Side-chain substitutions in a nanobody directed at a Drexlerviridae tail fiber protein

The starting design is a 112-residue nanobody (VHH) modelled against a tail fiber protein from Drexlerviridae, possibly a single domain of it. All structures and binding effects reported here are computed, not measured.

Target sequence: MRKLTRDEERFKSCLKKSKSKTIHLSTNGSQLFWYFKDVDQTGWHPETITDLIRDDLIQIRLMVGGGAGVAYYQGITWSK

Starting design: EVQLVESGGGLVQAGGSLRLSCVASGIDLGNEFMAWYRQPPGNERDWVATISSGITLYADSVKGRFTVSRDNAKNTLYLQMNSLEPEDTATYYCWDFLRNIWGQGTLVTVSS

Backbone model:
Amino acid sequence: MRKLTRDEERFKSCLKKSKSKTIHLSTNGSQLFWYFKDVDQTGWHPETITDLIRDDLIQIRLMVGGGAGVAYYQGITWSK
Amino acid sequence: EVQLVESGGGLVQAGGSLRLSCVASGIDLGNEFMAWYRQPPGNERDWVATISSGITLYADSVKGRFTVSRDNAKNTLYLQMNSLEPEDTATYYCWDFLRNIWGQGTLVTVSS
């Protein structure tokens, strides 16, 4: 088990708080971010999410019938 | 095996247009989150545009000039680039977010 970065620890904490277990796509005009709408926190760069997936620390399941007009991933679980 | 292959890059004069393609093999693009990134010479890779389920997002530097689209029948992602500027010179990469797969890139050079 590797040590988590500060951003990864923040993601883990926010995931625990989130009821929806859903991250949404956002932008500031120059970069992409993922964030939990139901948690009052700033978002994460996509590489934070892909590193967590690569290292098997989270699993993401796509929901059938995801909302039109909004990009999101749902059903996020922490593996251990 | 899963691959993304970009094409359509080349030399173009400022004000010109190019259309880049990214052909996927080994996967169906479907409604997946796909993006275009670019790496200017000697610089970091920058986000350009994203498409997911018909929703499109653009970096402010390309908004109104570039259009991302997808043709699922051809399993191909496109980037239409209009009103090109020398600052658009870069190697352009397509990216599948969930699978974390990048193409090899296609070079676009915009001359003044």

Numbering is sequential along each chain and follows no antibody scheme. The binder's CDR3 lies against a target helix, and its Phe97 bridges the helical Pro46, Ile49 and Thr50 and the strand residues Trp34 and Tyr73. In CDR1, Phe33 meets target Trp34, Ala71 and Tyr73. In CDR2, Ile55 and Leu57 touch target Gly69 and Leu25, respectively. Framework Trp47 covers target Thr27, Ser30, Gln31 and Leu32, while Asp60 forms a backbone hydrogen bond with target Gly29. All substitutions are in the binder.

Candidate 1. With Glu32Gln, Thr50Leu and Phe97Trp in place, the binder is predicted to fall far short of the starting design. No reliable binding mode emerges. Glu32 and Thr50 originally only graze the target, whereas Phe97 fits between helix and strands. A larger ring may crowd that site, although the substitutions cannot be separated.

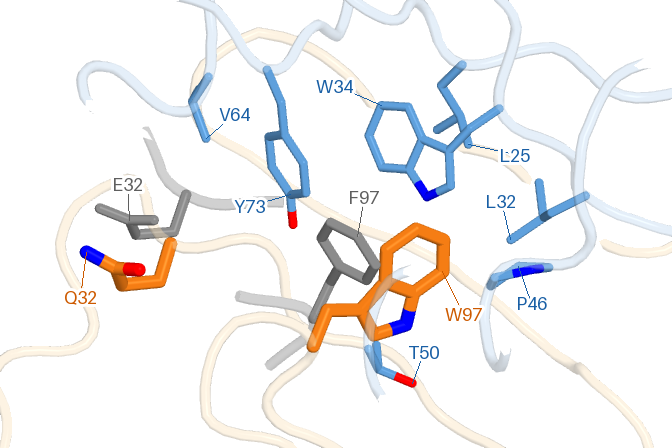
Phe97Trp and Glu32Gln near target Trp34, Pro46 and Tyr73, with old side chains gray, new ones orange and target residues blue. Only one of the repeated predictions is pictured each time, with dashes for its possible hydrogen bonds; only those that persist from model to model count as bonds in the text.

Candidate 2. Predicted engagement of the target by the Leu57Met and Phe97Ser variant wanes sharply. The model cannot place it with confidence. Serine is too small and polar to replace the ring's hydrophobic packing, a plausible cause, though the change beside target Leu25 may also contribute.

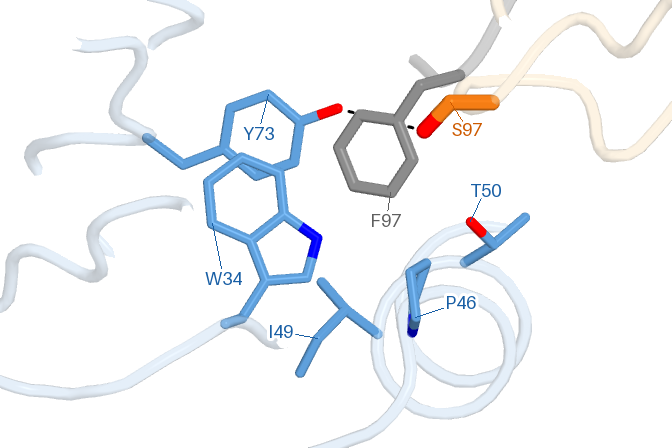
Phe97Ser with target Trp34, Pro46, Ile49, Thr50 and Tyr73.

Candidate 3. The computed effect of Glu32Gln, Phe33Trp and Leu98Met on binding is detrimental. The pose becomes uncertain. Binder Phe33 and Leu98 both originally rest on target Tyr73, so a bulkier ring and a more flexible chain may disturb that shared surface.

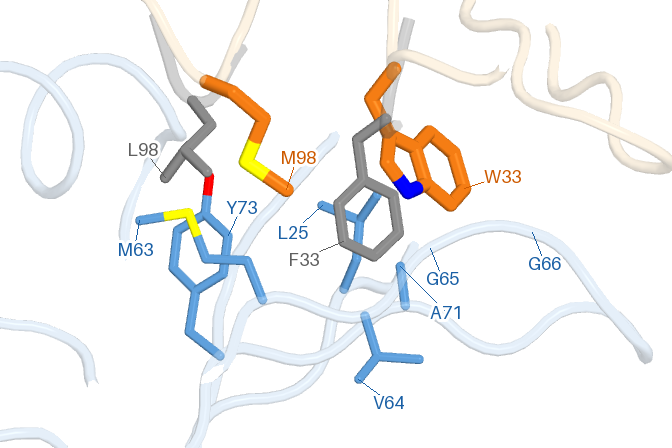
Phe33Trp and Leu98Met near target Met63, Ala71 and Tyr73.

Candidate 4. With Tyr58Arg in place, the binder is predicted to roughly match the starting design. Neither side chain at this CDR2 position makes lasting contact with the target, which probably explains why the added charge matters little. The substitution is not retained.

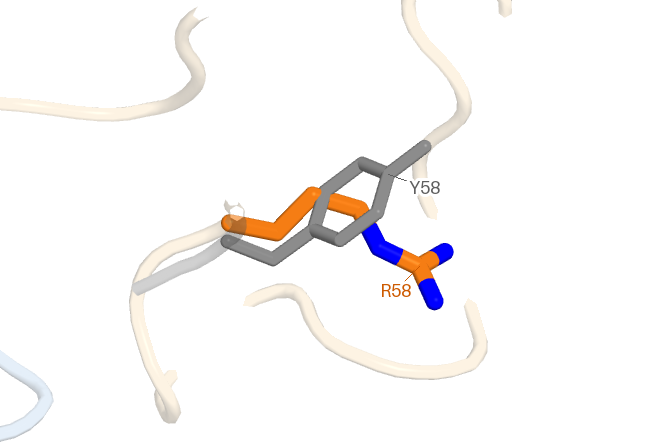
Tyr58Arg, with no target residue near enough to draw.

Candidate 5. Modelled engagement by the Glu32Met, Phe33Trp and Ser52Val variant weakens. No dependable pose is found. Ser52 originally just brushes target Ala71, and Glu32 target Leu62, so Phe33 has the most packing to lose. Tryptophan there recurs from candidate 3, but again is not isolated.

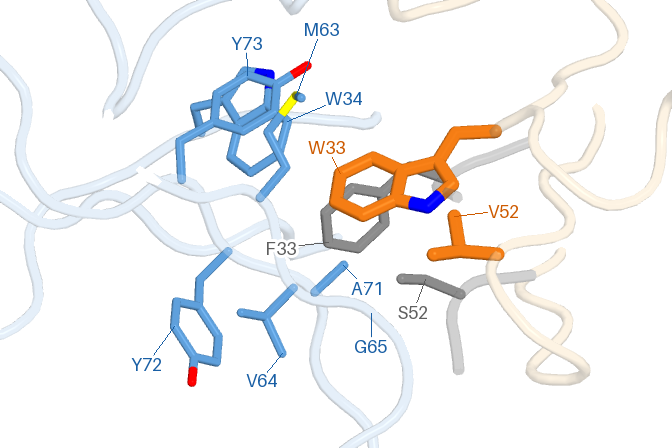
Phe33Trp and Ser52Val near target Trp34, Ala71 and Tyr73.

Candidate 6. The predicted effect of Ser52Phe and Ile55Val on binding is favorable. Where serine scarcely reaches target Ala71, Phe52 lies against Trp34, Leu62, Ala71, Tyr72 and Tyr73, apparently covering an underused hydrophobic patch. Val55 keeps the contact with target Gly69 and adds Val70 and Ala71. Either may contribute, and both are carried forward in the best design so far.

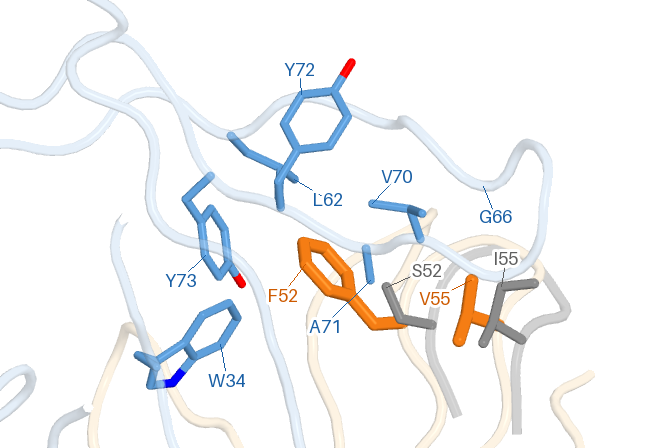
Ser52Phe and Ile55Val with target Trp34, Leu62, Val70, Ala71, Tyr72 and Tyr73.

Candidate 7. With Leu57Val in place, the binder is expected to perform far below the best design so far. Leu57 rests on target Leu25, whereas the valine variant has no trustworthy pose. The shorter side chain, branched next to the backbone, may fail to reach that strand.

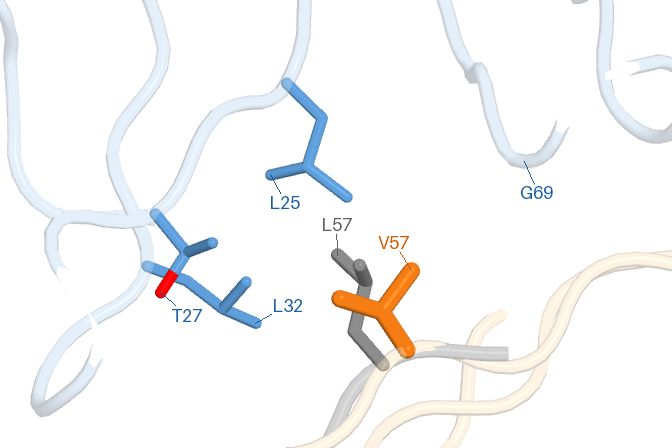
Leu57Val with target Leu25, Thr27, Leu32 and Gly69.

Candidate 8. Computed engagement by the Phe33Ile and Leu98Met variant drops steeply. Its placement is unresolved. In the best design so far, Phe33 sits against target Leu25, Leu32 and Trp34, and Leu98 against Tyr73. Both replacements remain hydrophobic, suggesting that shape matters at one or both positions.

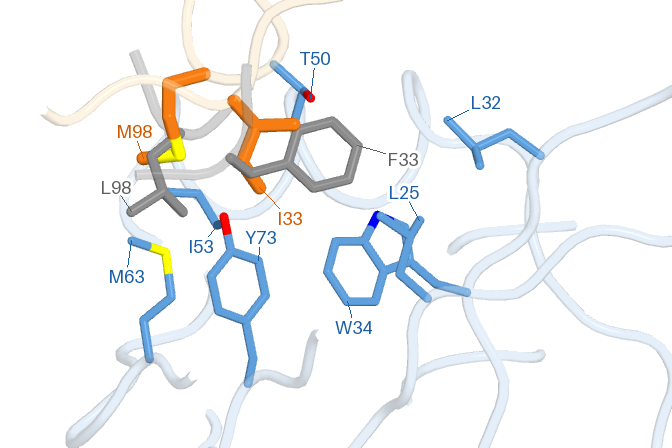
Phe33Ile and Leu98Met near target Leu25, Leu32, Trp34 and Tyr73.

Candidate 9. The modelled effect of Leu98Ile on binding is detrimental. Ile98 keeps target Tyr73 and adds Met63, and binder Phe52 gains target Val64 and Gly65. However, binder Phe33 loses target Leu32, and binder Val55 loses target Val70. The altered branching may shift the interface at a net cost.

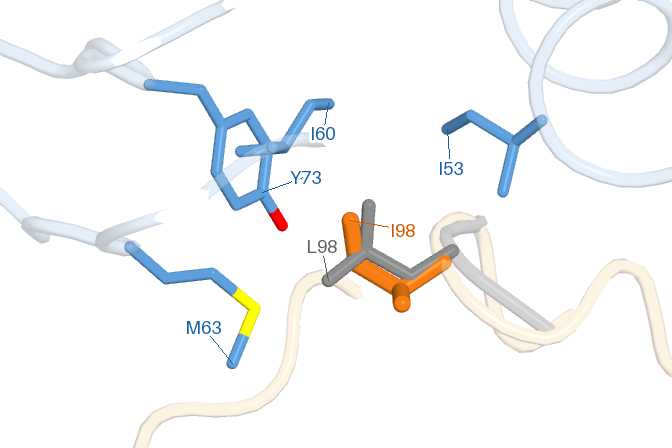
Leu98Ile with target Ile53, Ile60, Met63 and Tyr73.

Candidate 10. With Phe33Tyr in place, the binder is predicted to underperform the best design so far by a wide margin. The model settles on no clear pose. The only addition is a hydroxyl, which probably finds neither room nor a polar partner among target Leu25, Leu32 and Trp34.

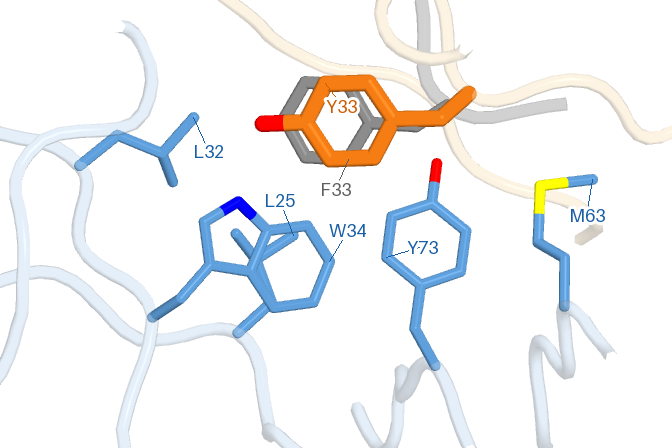
Phe33Tyr with target Leu25, Leu32, Trp34 and Tyr73.

Candidate 11. Predicted engagement by the Phe52Lys, Ala59Thr and Phe97Val variant falls greatly. No reliable complex results. Both rings that press on target Trp34 and Tyr73 are removed, one for a charged chain and one for a small branched group. This seems more consequential than changing Ala59, which only skims target Gly29.

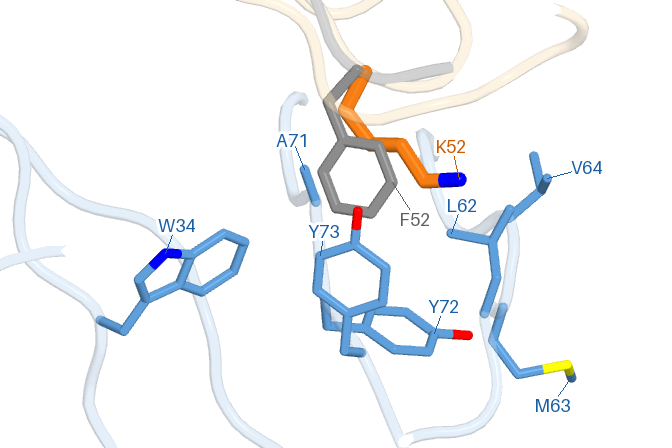
Phe52Lys, laid onto the earlier design's pose, with target Trp34, Leu62, Ala71, Tyr72 and Tyr73.

Candidate 12. The computed effect of Glu32Val and Val55Tyr on binding is strongly detrimental. The binding mode is uncertain. Tyrosine may be too bulky where Val55 meets target Gly69, Val70 and Ala71, while valine removes the carboxylate of Glu32 from beside target Leu62 and Tyr73.

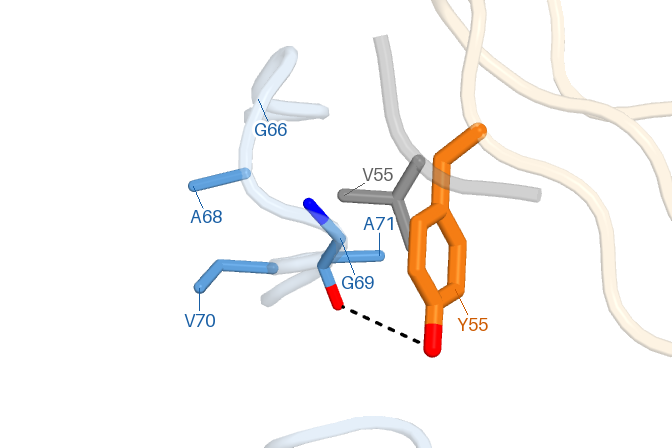
Val55Tyr with target Gly66, Ala68, Gly69, Val70 and Ala71.

Candidate 13. With Ser53Gly in place, the binder is predicted to outbind the best design so far. Ser53 contacts target Val64, whereas Gly53 only grazes Gly65, so added packing does not explain the gain. Glycine may let CDR2 adapt to the target's glycine-rich loop. The substitution is carried forward.

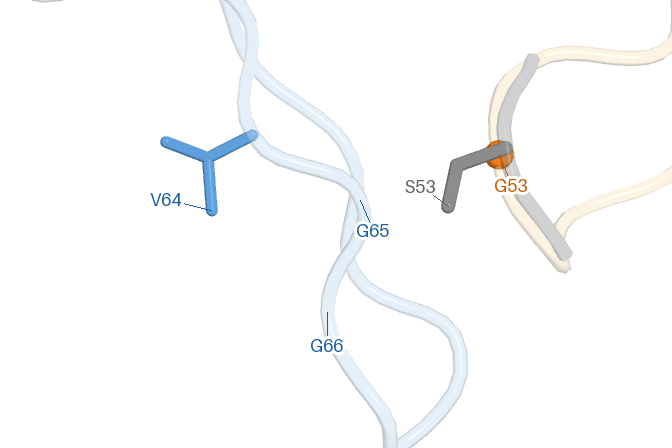
Ser53Gly with target Val64, Gly65 and Gly66.

Candidate 14. Modelled engagement by the Phe33Tyr, Phe52Tyr and Phe97Leu variant declines severely. It cannot be positioned reliably. All the replaced rings adjoin target Trp34 and Tyr73, and the substitutions add hydroxyls or remove aromatic surface there. Phe33Tyr alone is heavily penalized in candidate 10, so the others cannot be judged.

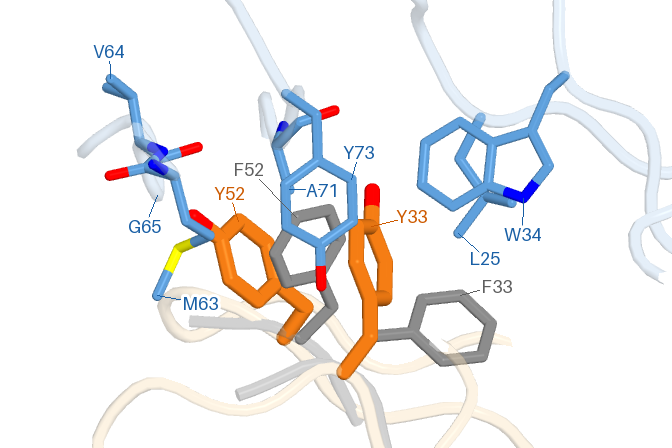
Phe52Tyr and Phe33Tyr, laid onto the earlier design's pose, with target Leu25, Trp34, Met63 and Tyr73.

Candidate 15. The predicted effect of Asn31Gln and Asn100Phe on binding is strongly detrimental. No convincing pose remains. Binder Asn31 lies against target Met63, and Asn100 against the helical Thr50. Both replacements are larger and may overfill these sites.

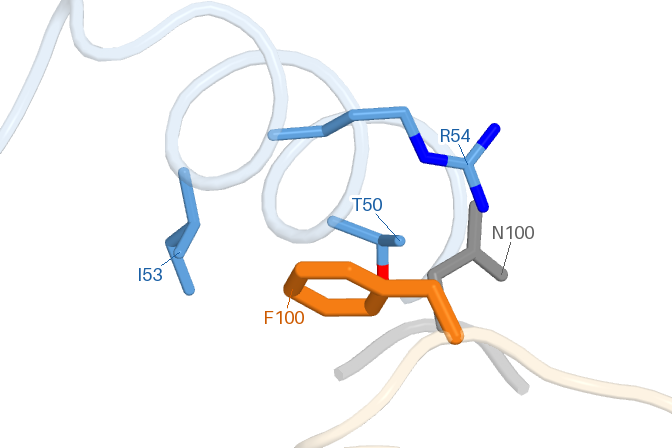
Asn100Phe with target Thr50, Ile53 and Arg54.

Candidate 16. With Asp28Thr, Phe33Leu and Leu57Tyr in place, the binder is expected to outbind the best design so far. Position 28 has no stable target contact before or after. Leu33 keeps target Leu25 and Trp34 but gives up Leu32 and Tyr73, and Tyr57 preserves the contact with Leu25. Binder Thr50 now packs against target Leu32 and Phe52 gains target Leu25, while Trp95 loses target Thr50. The smaller Leu33 may let its neighbors settle closer, but no substitution can be credited alone. All three are retained.

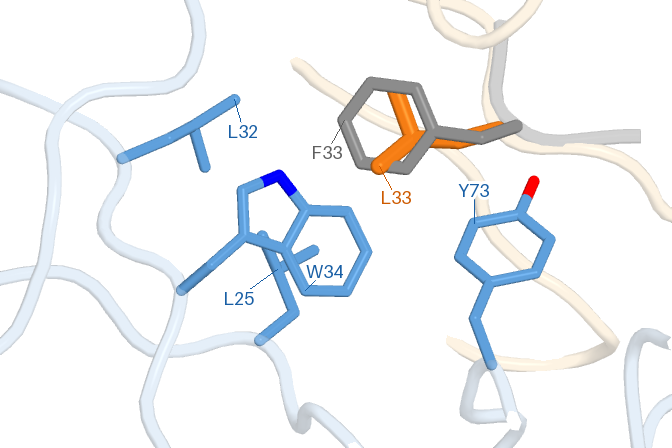
Phe33Leu with target Leu25, Leu32, Trp34 and Tyr73.

Candidate 16 is the best design overall, combining Asp28Thr, Phe33Leu, Ser52Phe, Ser53Gly, Ile55Val and Leu57Tyr. It is predicted to bind far better than the starting design, with a confidently modelled interface. That interface includes a hydrogen bond from binder Glu32 to target Tyr73, and backbone hydrogen bonds from binder Gly54 to target Gly67 and Gly69.

Final design: EVQLVESGGGLVQAGGSLRLSCVASGITLGNELMAWYRQPPGNERDWVATIFGGVTYYADSVKGRFTVSRDNAKNTLYLQMNSLEPEDTATYYCWDFLRNIWGQGTLVTVSS

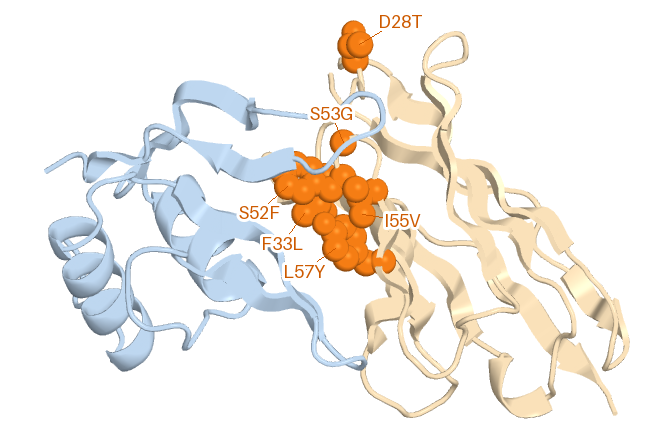
The final complex, with the target pale blue, the binder pale orange and side chains that differ from the start as orange spheres.

The predictions favor hydrophobic coverage of target Leu25, Trp34 and Tyr73, with binder Phe52 on the strands and Phe97 bridging to the helix. Every candidate replacing either ring fares much worse, though always alongside other substitutions. Binder position 33 accommodates phenylalanine or, in the final combination, leucine. Position 57 appears to need enough reach to meet target Leu25, as leucine and tyrosine provide, and position 98 prefers leucine to isoleucine. Small CDR2 residues, Gly53, Gly54 and Val55, suit the target's glycine-rich loop. Framework Trp47 and Asp60, never varied, hold the region around target Gly29.

The predictions most clearly disfavor tyrosine at binder position 33 and valine at 57. Evidence from combined substitutions also argues against tryptophan or isoleucine at 33, a charge at 52, bulk at 55, enlarging Asn31 and Asn100, and replacing Glu32.